# Design review: a minibinder against a NifU N-terminal domain protein

Target, NIF system FeS cluster assembly NifU N-terminal domain-containing protein (possibly one domain of it): MPDKEEKEKKYTERGFLDYSDKVIELFKNPRNVGELEDADVTVQEGDPTCGDTIQISLKFDNHTIKDAKFLSFGCAANIATGSALTEMIKGKTIEEARNIDMKDIEGEVDGLPTVKMHCAALATKALKKALERALDEFEKKKSET

Starting minibinder, 69 residues: SDQIRQDRFMAKSGLKIGVKKGIITKKEAKRILKELDKNPDLYAKFIKEMAKKLPEEYRENFEPYIYLQ

Backbone model:
Amino acid sequence: MPDKEEKEKKYTERGFLDYSDKVIELFKNPRNVGELEDADVTVQEGDPTCGDTIQISLKFDNHTIKDAKFLSFGCAANIATGSALTEMIKGKTIEEARNIDMKDIEGEVDGLPTVKMHCAALATKALKKALERALDEFEKKKSET
Amino acid sequence: SDQIRQDRFMAKSGLKIGVKKGIITKKEAKRILKELDKNPDLYAKFIKEMAKKLPEEYRENFEPYIYLQ
């Protein structure tokens, strides 16, 4: 009888999947949260009414990511992956940032539960979308000069 | 702060869900957000209370405010 209540309490006290200390730290103290007022591109993957959501805003200097911010609707893994990804891409060129995949994000946060890998996938999908839009805008401006 | 900006987005997202589900109107959601903007420290409290009123399927999305903060 006591073992049953203790198991349920332990599950409730964990409250989260078996998150790494890094995921917990990034969720509690996220970096790069917000919108860039002067962003070159802003994209969103997902919608809160349908599920997990991430918005990414990028500012470039000569095809290098000068600044990056995100907003996330979802679990701690969504917040942590958004914070980690935006830190990973600052200072990178578009080509370098294109090569970041969800396993790179997983490594940056010291692992994710298998059921939460879709958070990293959502973040990389949003990044790829942002980079594609930025390239289109840069090529458009180049052809006009 | 970064946390306040994240809290605001969570509150706004929850209000959007409430509108979609017919729990509140768009006009009410806009008014509520304007009131929260006057005192940003209340975003997190609002998010916790709102999560209880939304369909249970959305509670996972508010995990940071229910269990981890």

The site centred on target Phe73, which was contacted by Phe9, Met10, Ser13 and Ile17 of binder helix 1 and by Asn61 and Phe62 of binder helix 4. Helix 1 ran from the target's Val33 loop, across its Leu71–Phe73 strand, to its Asp47–Thr49 loop. Helix 4 also reached target Asp52, Cys75 and Phe27.

All structures and binding effects here were inferred by computation, not observed in experiments. Each mutant was made from the best binder so far, called the reference, and compared with it.

## 1. D2E, S13L and L68S

Binder Asp2, in the N-terminal loop, touched target Val33. Ser13 in helix 1 lay against target Pro48 and Phe73, and Leu68 in helix 4 against target Phe16 and Phe27. The mutant ranked lower and was dropped. It could not be placed reliably on the target, so contacts offered no explanation.

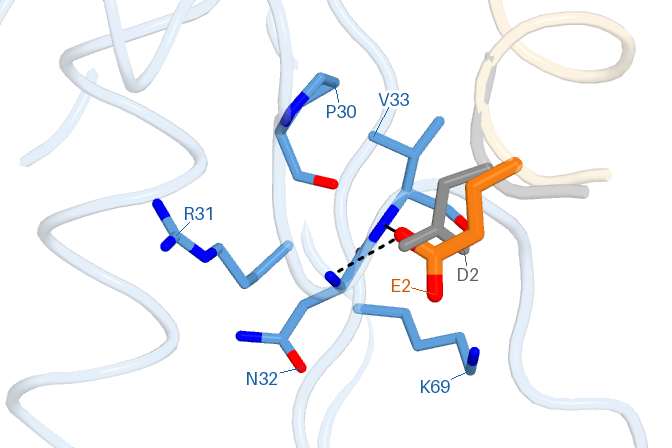
D2E near target Pro30–Val33 and Lys69, with the old side chain gray, the new one orange and target residues blue. Here and below, any dashes link polar atoms that lie close in one sampled model; the text goes by what most predictions agree on, which may be fewer bonds.

## 2. F9V

Binder Phe9 covered target Leu71, Ser72 and Phe73. Predicted binding was essentially unchanged, and the reference stayed. Valine reached only target Leu71, while binder Lys20 gained a hydrogen bond to target Thr49 and binder Lys16 lost its salt bridge to target Asp47. A smaller hydrophobic side chain apparently sufficed here.

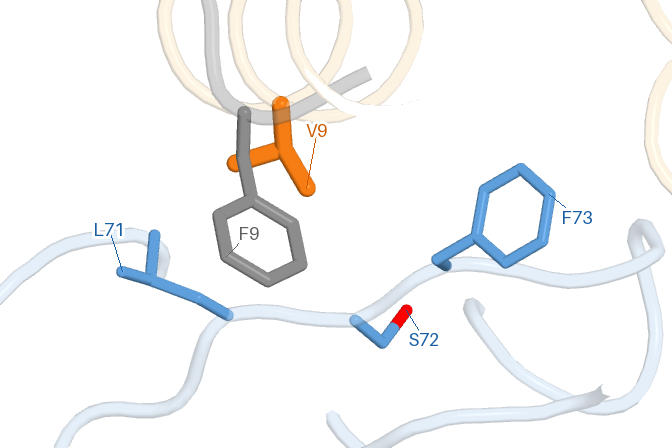
F9V beside target Leu71, Ser72 and Phe73.

## 3. R5F

In binder helix 1, Arg5 touched target Val33 and Gly34, hydrogen-bonded to the Val33 backbone and sat near target Lys69. The mutant scored above the starting design and became the reference. Phenylalanine gave up the hydrogen bond and rested on target Gly34 and Glu35. It may have helped by removing repulsion between two positive charges and by covering the backbone that glycine leaves exposed.

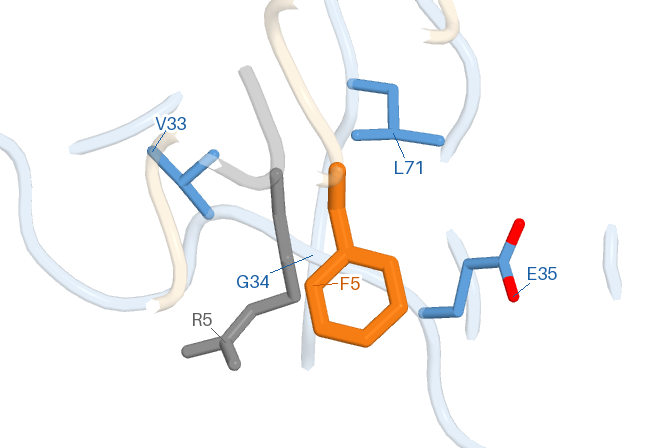
R5F with target Val33, Gly34, Glu35 and Leu71.

## 4. F9S, N61H and L68F

Binder Phe9 contacted target Gln55 and Leu71–Phe73, binder Asn61 hydrogen-bonded to target Asp52, and binder Leu68 touched target Glu8 and Phe27. This combination was inferior by the score and was discarded. No dependable binding geometry emerged. Losing hydrophobic cover of the strand was a plausible cause, but the changes could not be separated.

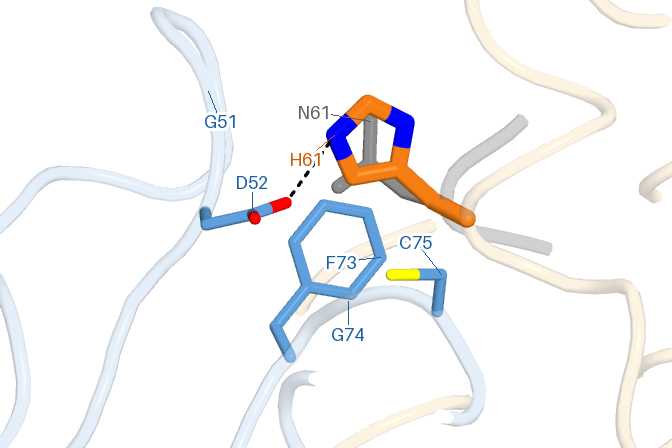
N61H among target Gly51, Asp52 and Phe73–Cys75.

## 5. Q6E and F62L

Gln6 in binder helix 1 hydrogen-bonded to the backbone of target Ser72, and binder Phe62 leaned on target Phe73. Predicted binding was greatly reduced, and neither change was kept. The binder's placement became uncertain. Glutamate cannot donate a hydrogen bond as glutamine does, and leucine lacks an aromatic face, so either loss could have mattered.

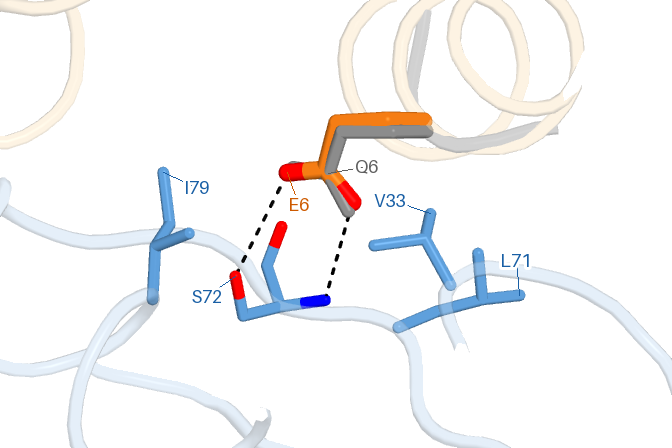
Q6E near target Val33, Leu71, Ser72 and Ile79.

## 6. D2R

This change reversed the charge of binder Asp2, which touched target Val33. The mutant ranked about level with the reference and was not adopted. Arginine found no lasting partner, suggesting that the original contact contributed little.

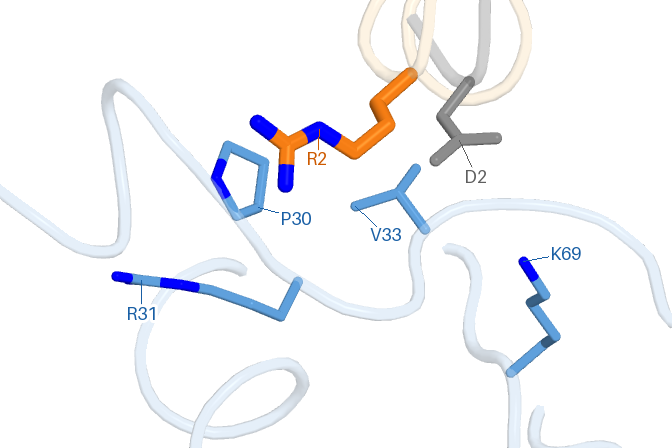
D2R with target Pro30, Arg31, Val33 and Lys69.

## 7. F5Y, F9R and K20H

Along binder helix 1, Phe5 touched target Gly34 and Glu35, Phe9 covered target Gln55 and Leu71–Phe73, and Lys20 met target Thr49. The mutant scored below the reference and was set aside. Tyrosine kept only target Gly34, and histidine stayed on target Thr49. Arginine hydrogen-bonded to target Gln44 but left target Gln55 and Phe73. New polar contacts perhaps failed to repay the lost packing.

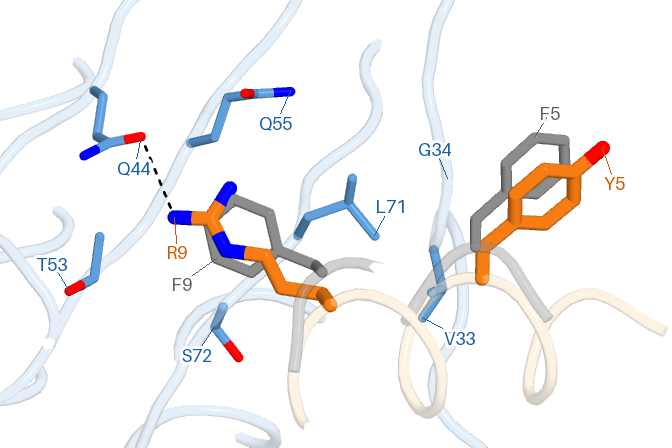
F9R and F5Y with target Gly34, Gln44, Leu71 and Ser72.

## 8. Y58W and E63D

In binder helix 4, Tyr58 hydrogen-bonded to the backbone of target Thr49, and Glu63 lay against target Tyr11. The pair ranked far lower, leaving the reference in place. The modelled complex was too uncertain to interpret. Tryptophan added bulk and removed the tyrosine hydroxyl, while aspartate shortened the acid's reach, and both may have contributed.

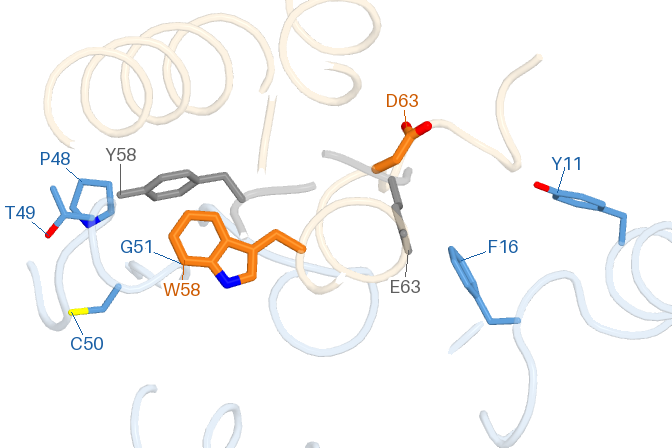
E63D and Y58W with target Tyr11, Phe16 and Pro48–Gly51.

## 9. D2M

Methionine replaced binder Asp2 beside target Val33. The score barely moved, so aspartate was retained. Methionine made the same contact. Together with D2R, this suggested that the position was fairly indifferent to charge.

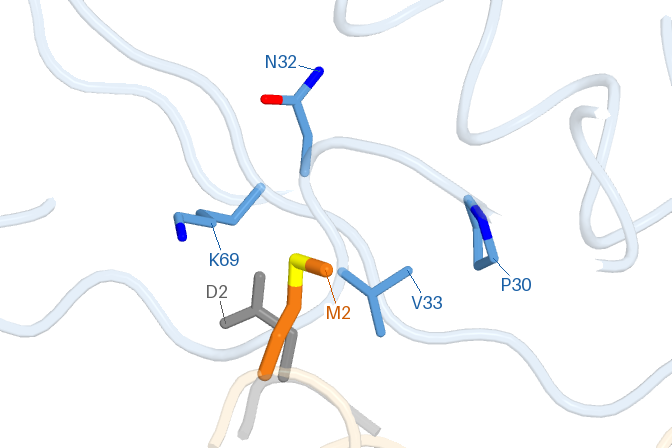
D2M near target Pro30, Asn32, Val33 and Lys69.

## 10. Q6Y, F9Y and I17S

Binder Gln6 bonded to the target Ser72 backbone, binder Phe9 covered the same strand, and binder Ile17 touched target Pro48, Thr49 and Phe73. By the score the mutant was far inferior, and it was dropped. It had no trustworthy docked arrangement. Two larger side chains and a small polar one may together have spoiled the fit of helix 1.

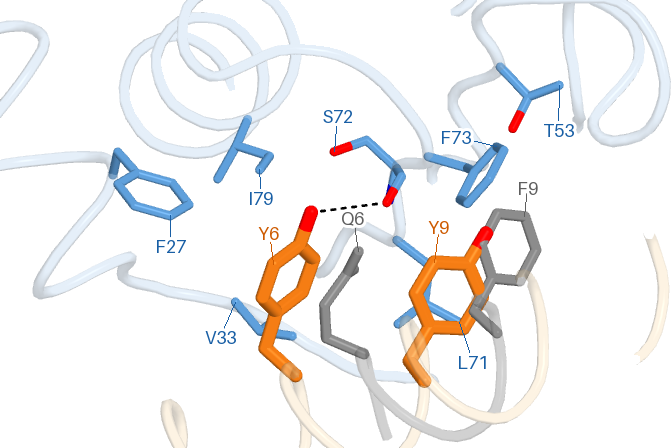
F9Y and Q6Y with target Val33, Leu71–Phe73 and Ile79.

## 11. I17H, E60Y and L68K

Binder Ile17 rested on target Pro48, Thr49 and Phe73. In binder helix 4, Glu60 formed a salt bridge with target Lys116, and Leu68 touched target Glu8 and Phe27. Predicted binding was reduced, and the reference stood. Histidine hydrogen-bonded to the target backbone at Pro48, and lysine did so at Phe27 and Lys28, while tyrosine only grazed target Gly74 and Cys75. These bonds seemingly did not offset the lost isoleucine packing and salt bridge.

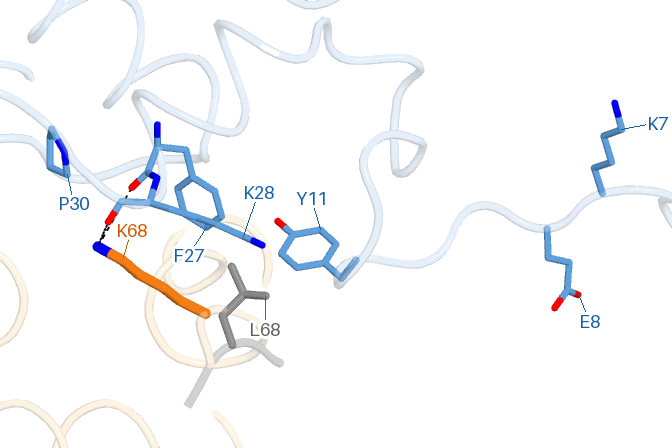
L68K with target Glu8, Tyr11, Phe27 and Lys28.

## 12. N61K and P64L

In binder helix 4, Asn61 hydrogen-bonded to target Asp52 and touched target Phe73 and Gly74, while Pro64 met target Phe27. The mutant ranked higher, and both changes were carried forward. Lysine formed a salt bridge with target Asp52 and kept the neighbouring contacts. Leucine settled against target Cys75, Ala76 and Ile79, although binder Glu60 lost its salt bridge. Charge pairing, fuller hydrophobic packing and a more regular helix without proline could each have contributed.

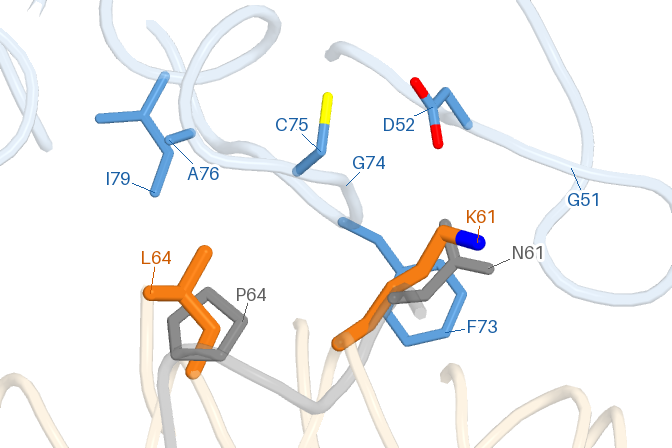
P64L and N61K with target Asp52, Phe73–Ala76 and Ile79.

## 13. S13Q

The small binder Ser13 sat against target Pro48 and Phe73. With glutamine there, the design scored below the reference and was not kept. Both contacts persisted, but binder Lys16 shifted to target Pro48, losing target Thr49 and its salt bridge with target Asp47. The longer side chain may have crowded this loop.

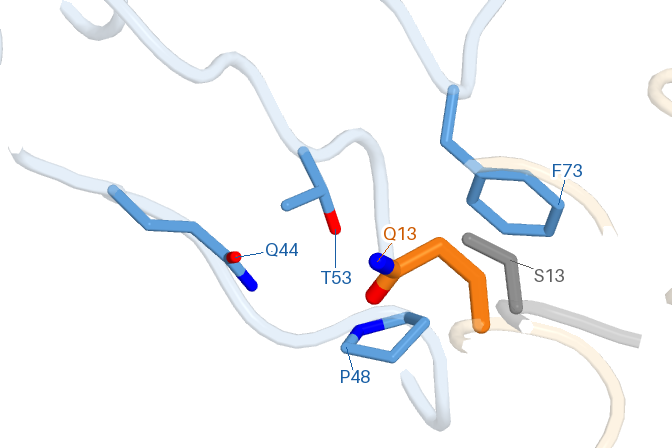
S13Q among target Gln44, Pro48, Thr53 and Phe73.

## 14. S13Q, E63N and Y67E

Binder Ser13 touched target Pro48 and Phe73. In binder helix 4, Glu63 paired with target Lys7, and Tyr67 lay on target Glu8. The mutant ranked far lower and was discarded. Glutamine contacted target Thr53 and Phe73, asparagine merely brushed target Gly15, and glutamate had no stable partner. Binder Lys16 and Ile17 also lost contacts with the target's Asp47–Thr49 loop. The fall exceeded that of S13Q alone, possibly because a salt bridge was removed and an acid was placed near target Glu8.

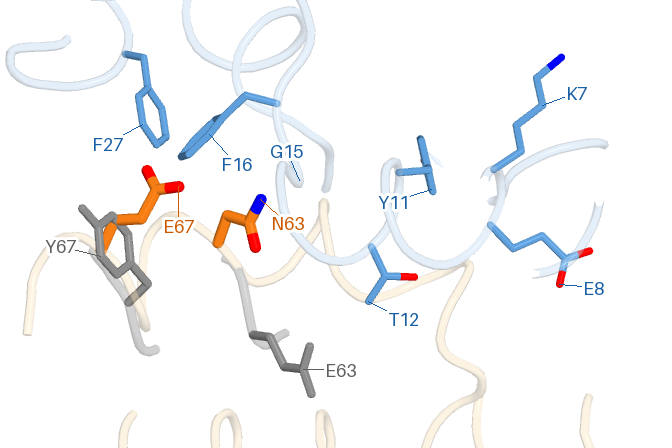
Y67E and E63N with target Lys7, Glu8, Tyr11 and Gly15.

## 15. E63D

This change shortened binder Glu63, the salt-bridge partner of target Lys7, while preserving its charge. Predicted binding was reduced, so glutamate stayed. Aspartate paired with target Arg14 and touched target Tyr11. Despite other gains along helix 4, packing was lost at target Thr49 and Asp52, hinting that the shorter acid shifted the binder unfavorably.

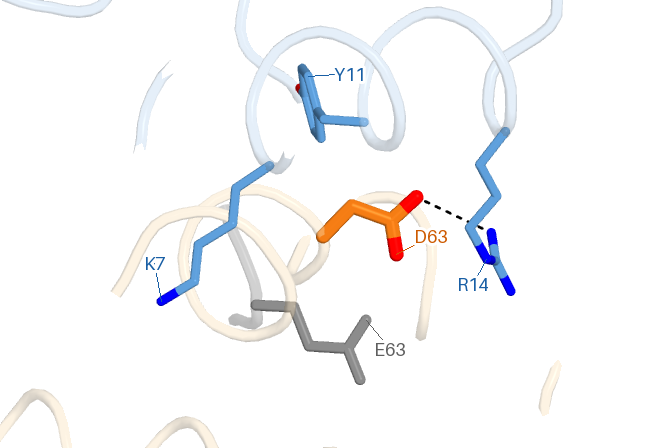
E63D with target Lys7, Tyr11 and Arg14.

## 16. K61V and L64V

Binder Lys61 formed the salt bridge to target Asp52, and binder Leu64 contacted target Cys75, Ala76 and Ile79. The mutant scored far below the reference and was dropped. Binder Val61 retained target Phe73 and Gly74 without the salt bridge, and binder Val64 scarcely reached target Phe27. Lost charge, shorter reach and valine's weak helix preference were all plausible causes.

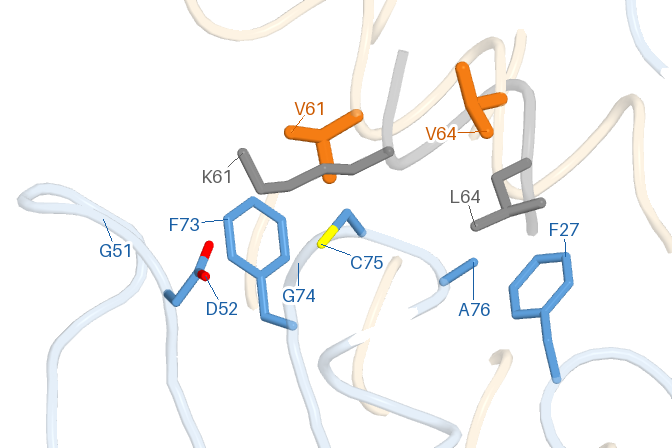
L64V and K61V with target Phe27, Asp52 and Phe73–Ala76.

## 17. Q3N, Q6W and A44I

Binder Gln3, in the N-terminal loop, and Ala44, in binder helix 3, had no persistent target contacts. Binder Gln6 touched target Val33 and Leu71 and bonded to the target Ser72 backbone. Predicted binding was improved, making this the new reference. Tryptophan preserved those interactions and added target Pro30 and Ile79, while asparagine hydrogen-bonded to the target Val33 backbone. Isoleucine stayed out of contact. An indole offers both a broad nonpolar face and a hydrogen-bond donor, which probably suited this patch, though no change was tested alone.

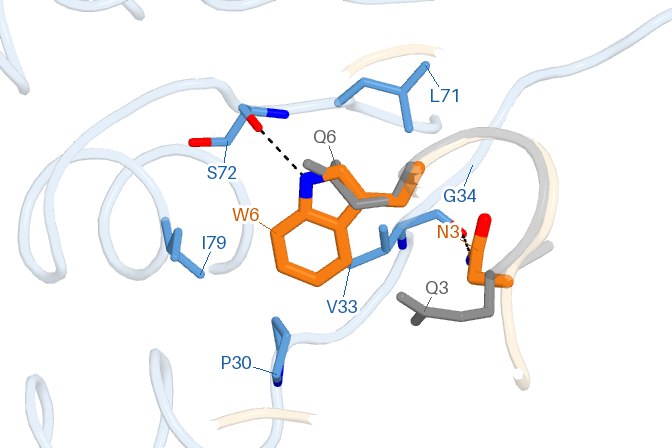
Q6W and Q3N with target Pro30, Val33, Leu71, Ser72 and Ile79.

## 18. F9D

Aspartate replaced binder Phe9 over target Gln55 and Leu71–Phe73. The mutant ranked far lower and was not adopted. No reliable pose was found. Since valine had been tolerated in the starting design, burying a charge against a hydrophobic surface was a likelier cause than losing the ring.

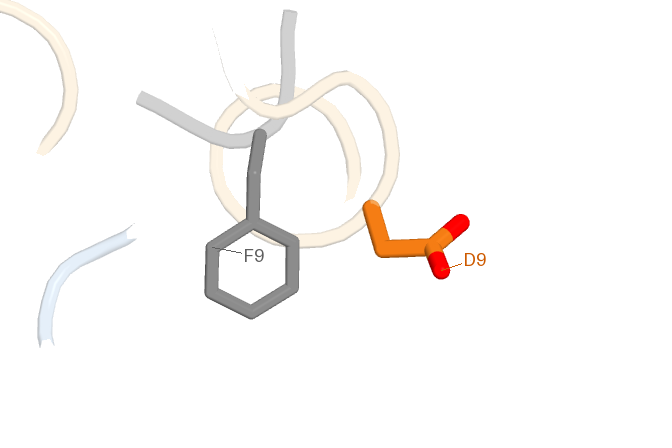
F9D, with the old binder laid onto the new pose and no target residue close enough to draw.

## The final design and what the target favors

Mutant 17 was the best overall and ranked far higher than the start, carrying Q3N, R5F, Q6W, A44I, N61K and P64L.

Final sequence: SDNIFWDRFMAKSGLKIGVKKGIITKKEAKRILKELDKNPDLYIKFIKEMAKKLPEEYREKFELYIYLQ

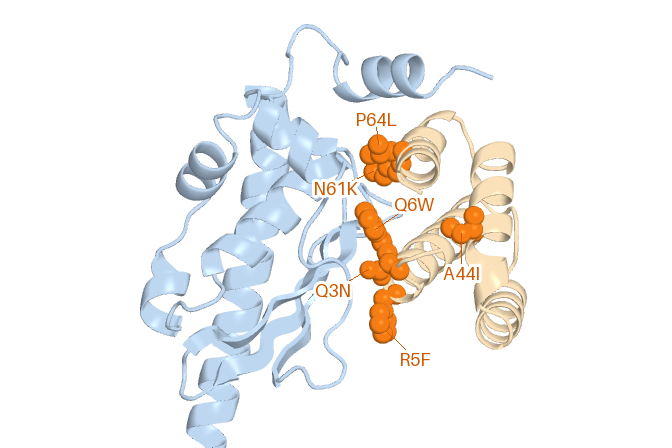
The final complex, with the target pale blue, the binder pale orange and side chains that differ from the start as orange spheres.

The final interface was confidently modelled, with binder Phe9, Met10, Ser13, Ile17, Lys61 and Phe62 surrounding target Phe73. On helix 1, the predictions favored phenylalanine over arginine at position 5, a hydrophobic residue at 9 and small serine over glutamine at 13. Binder Trp6, which combined packing with a backbone hydrogen bond, was favored together with Asn3 and Ile44. Binder position 2 tolerated varied chemistry.

On helix 4, the predictions favored the pairing of a positive Lys61, facing target Asp52, with a hydrophobic Leu64, on target Cys75, Ala76 and Ile79. They also preferred glutamate to aspartate at 63, where it finally paired with target Lys10. Support for keeping binder Ile17, Tyr58, Phe62, Tyr67 and Leu68 came only from contacts and combined changes.

The predictions argued most strongly against an acid at position 9 among the single changes, and also against valines together at 61 and 64. More tentatively, they disfavored trading hydrophobic packing around target Phe73 for extra hydrogen bonds.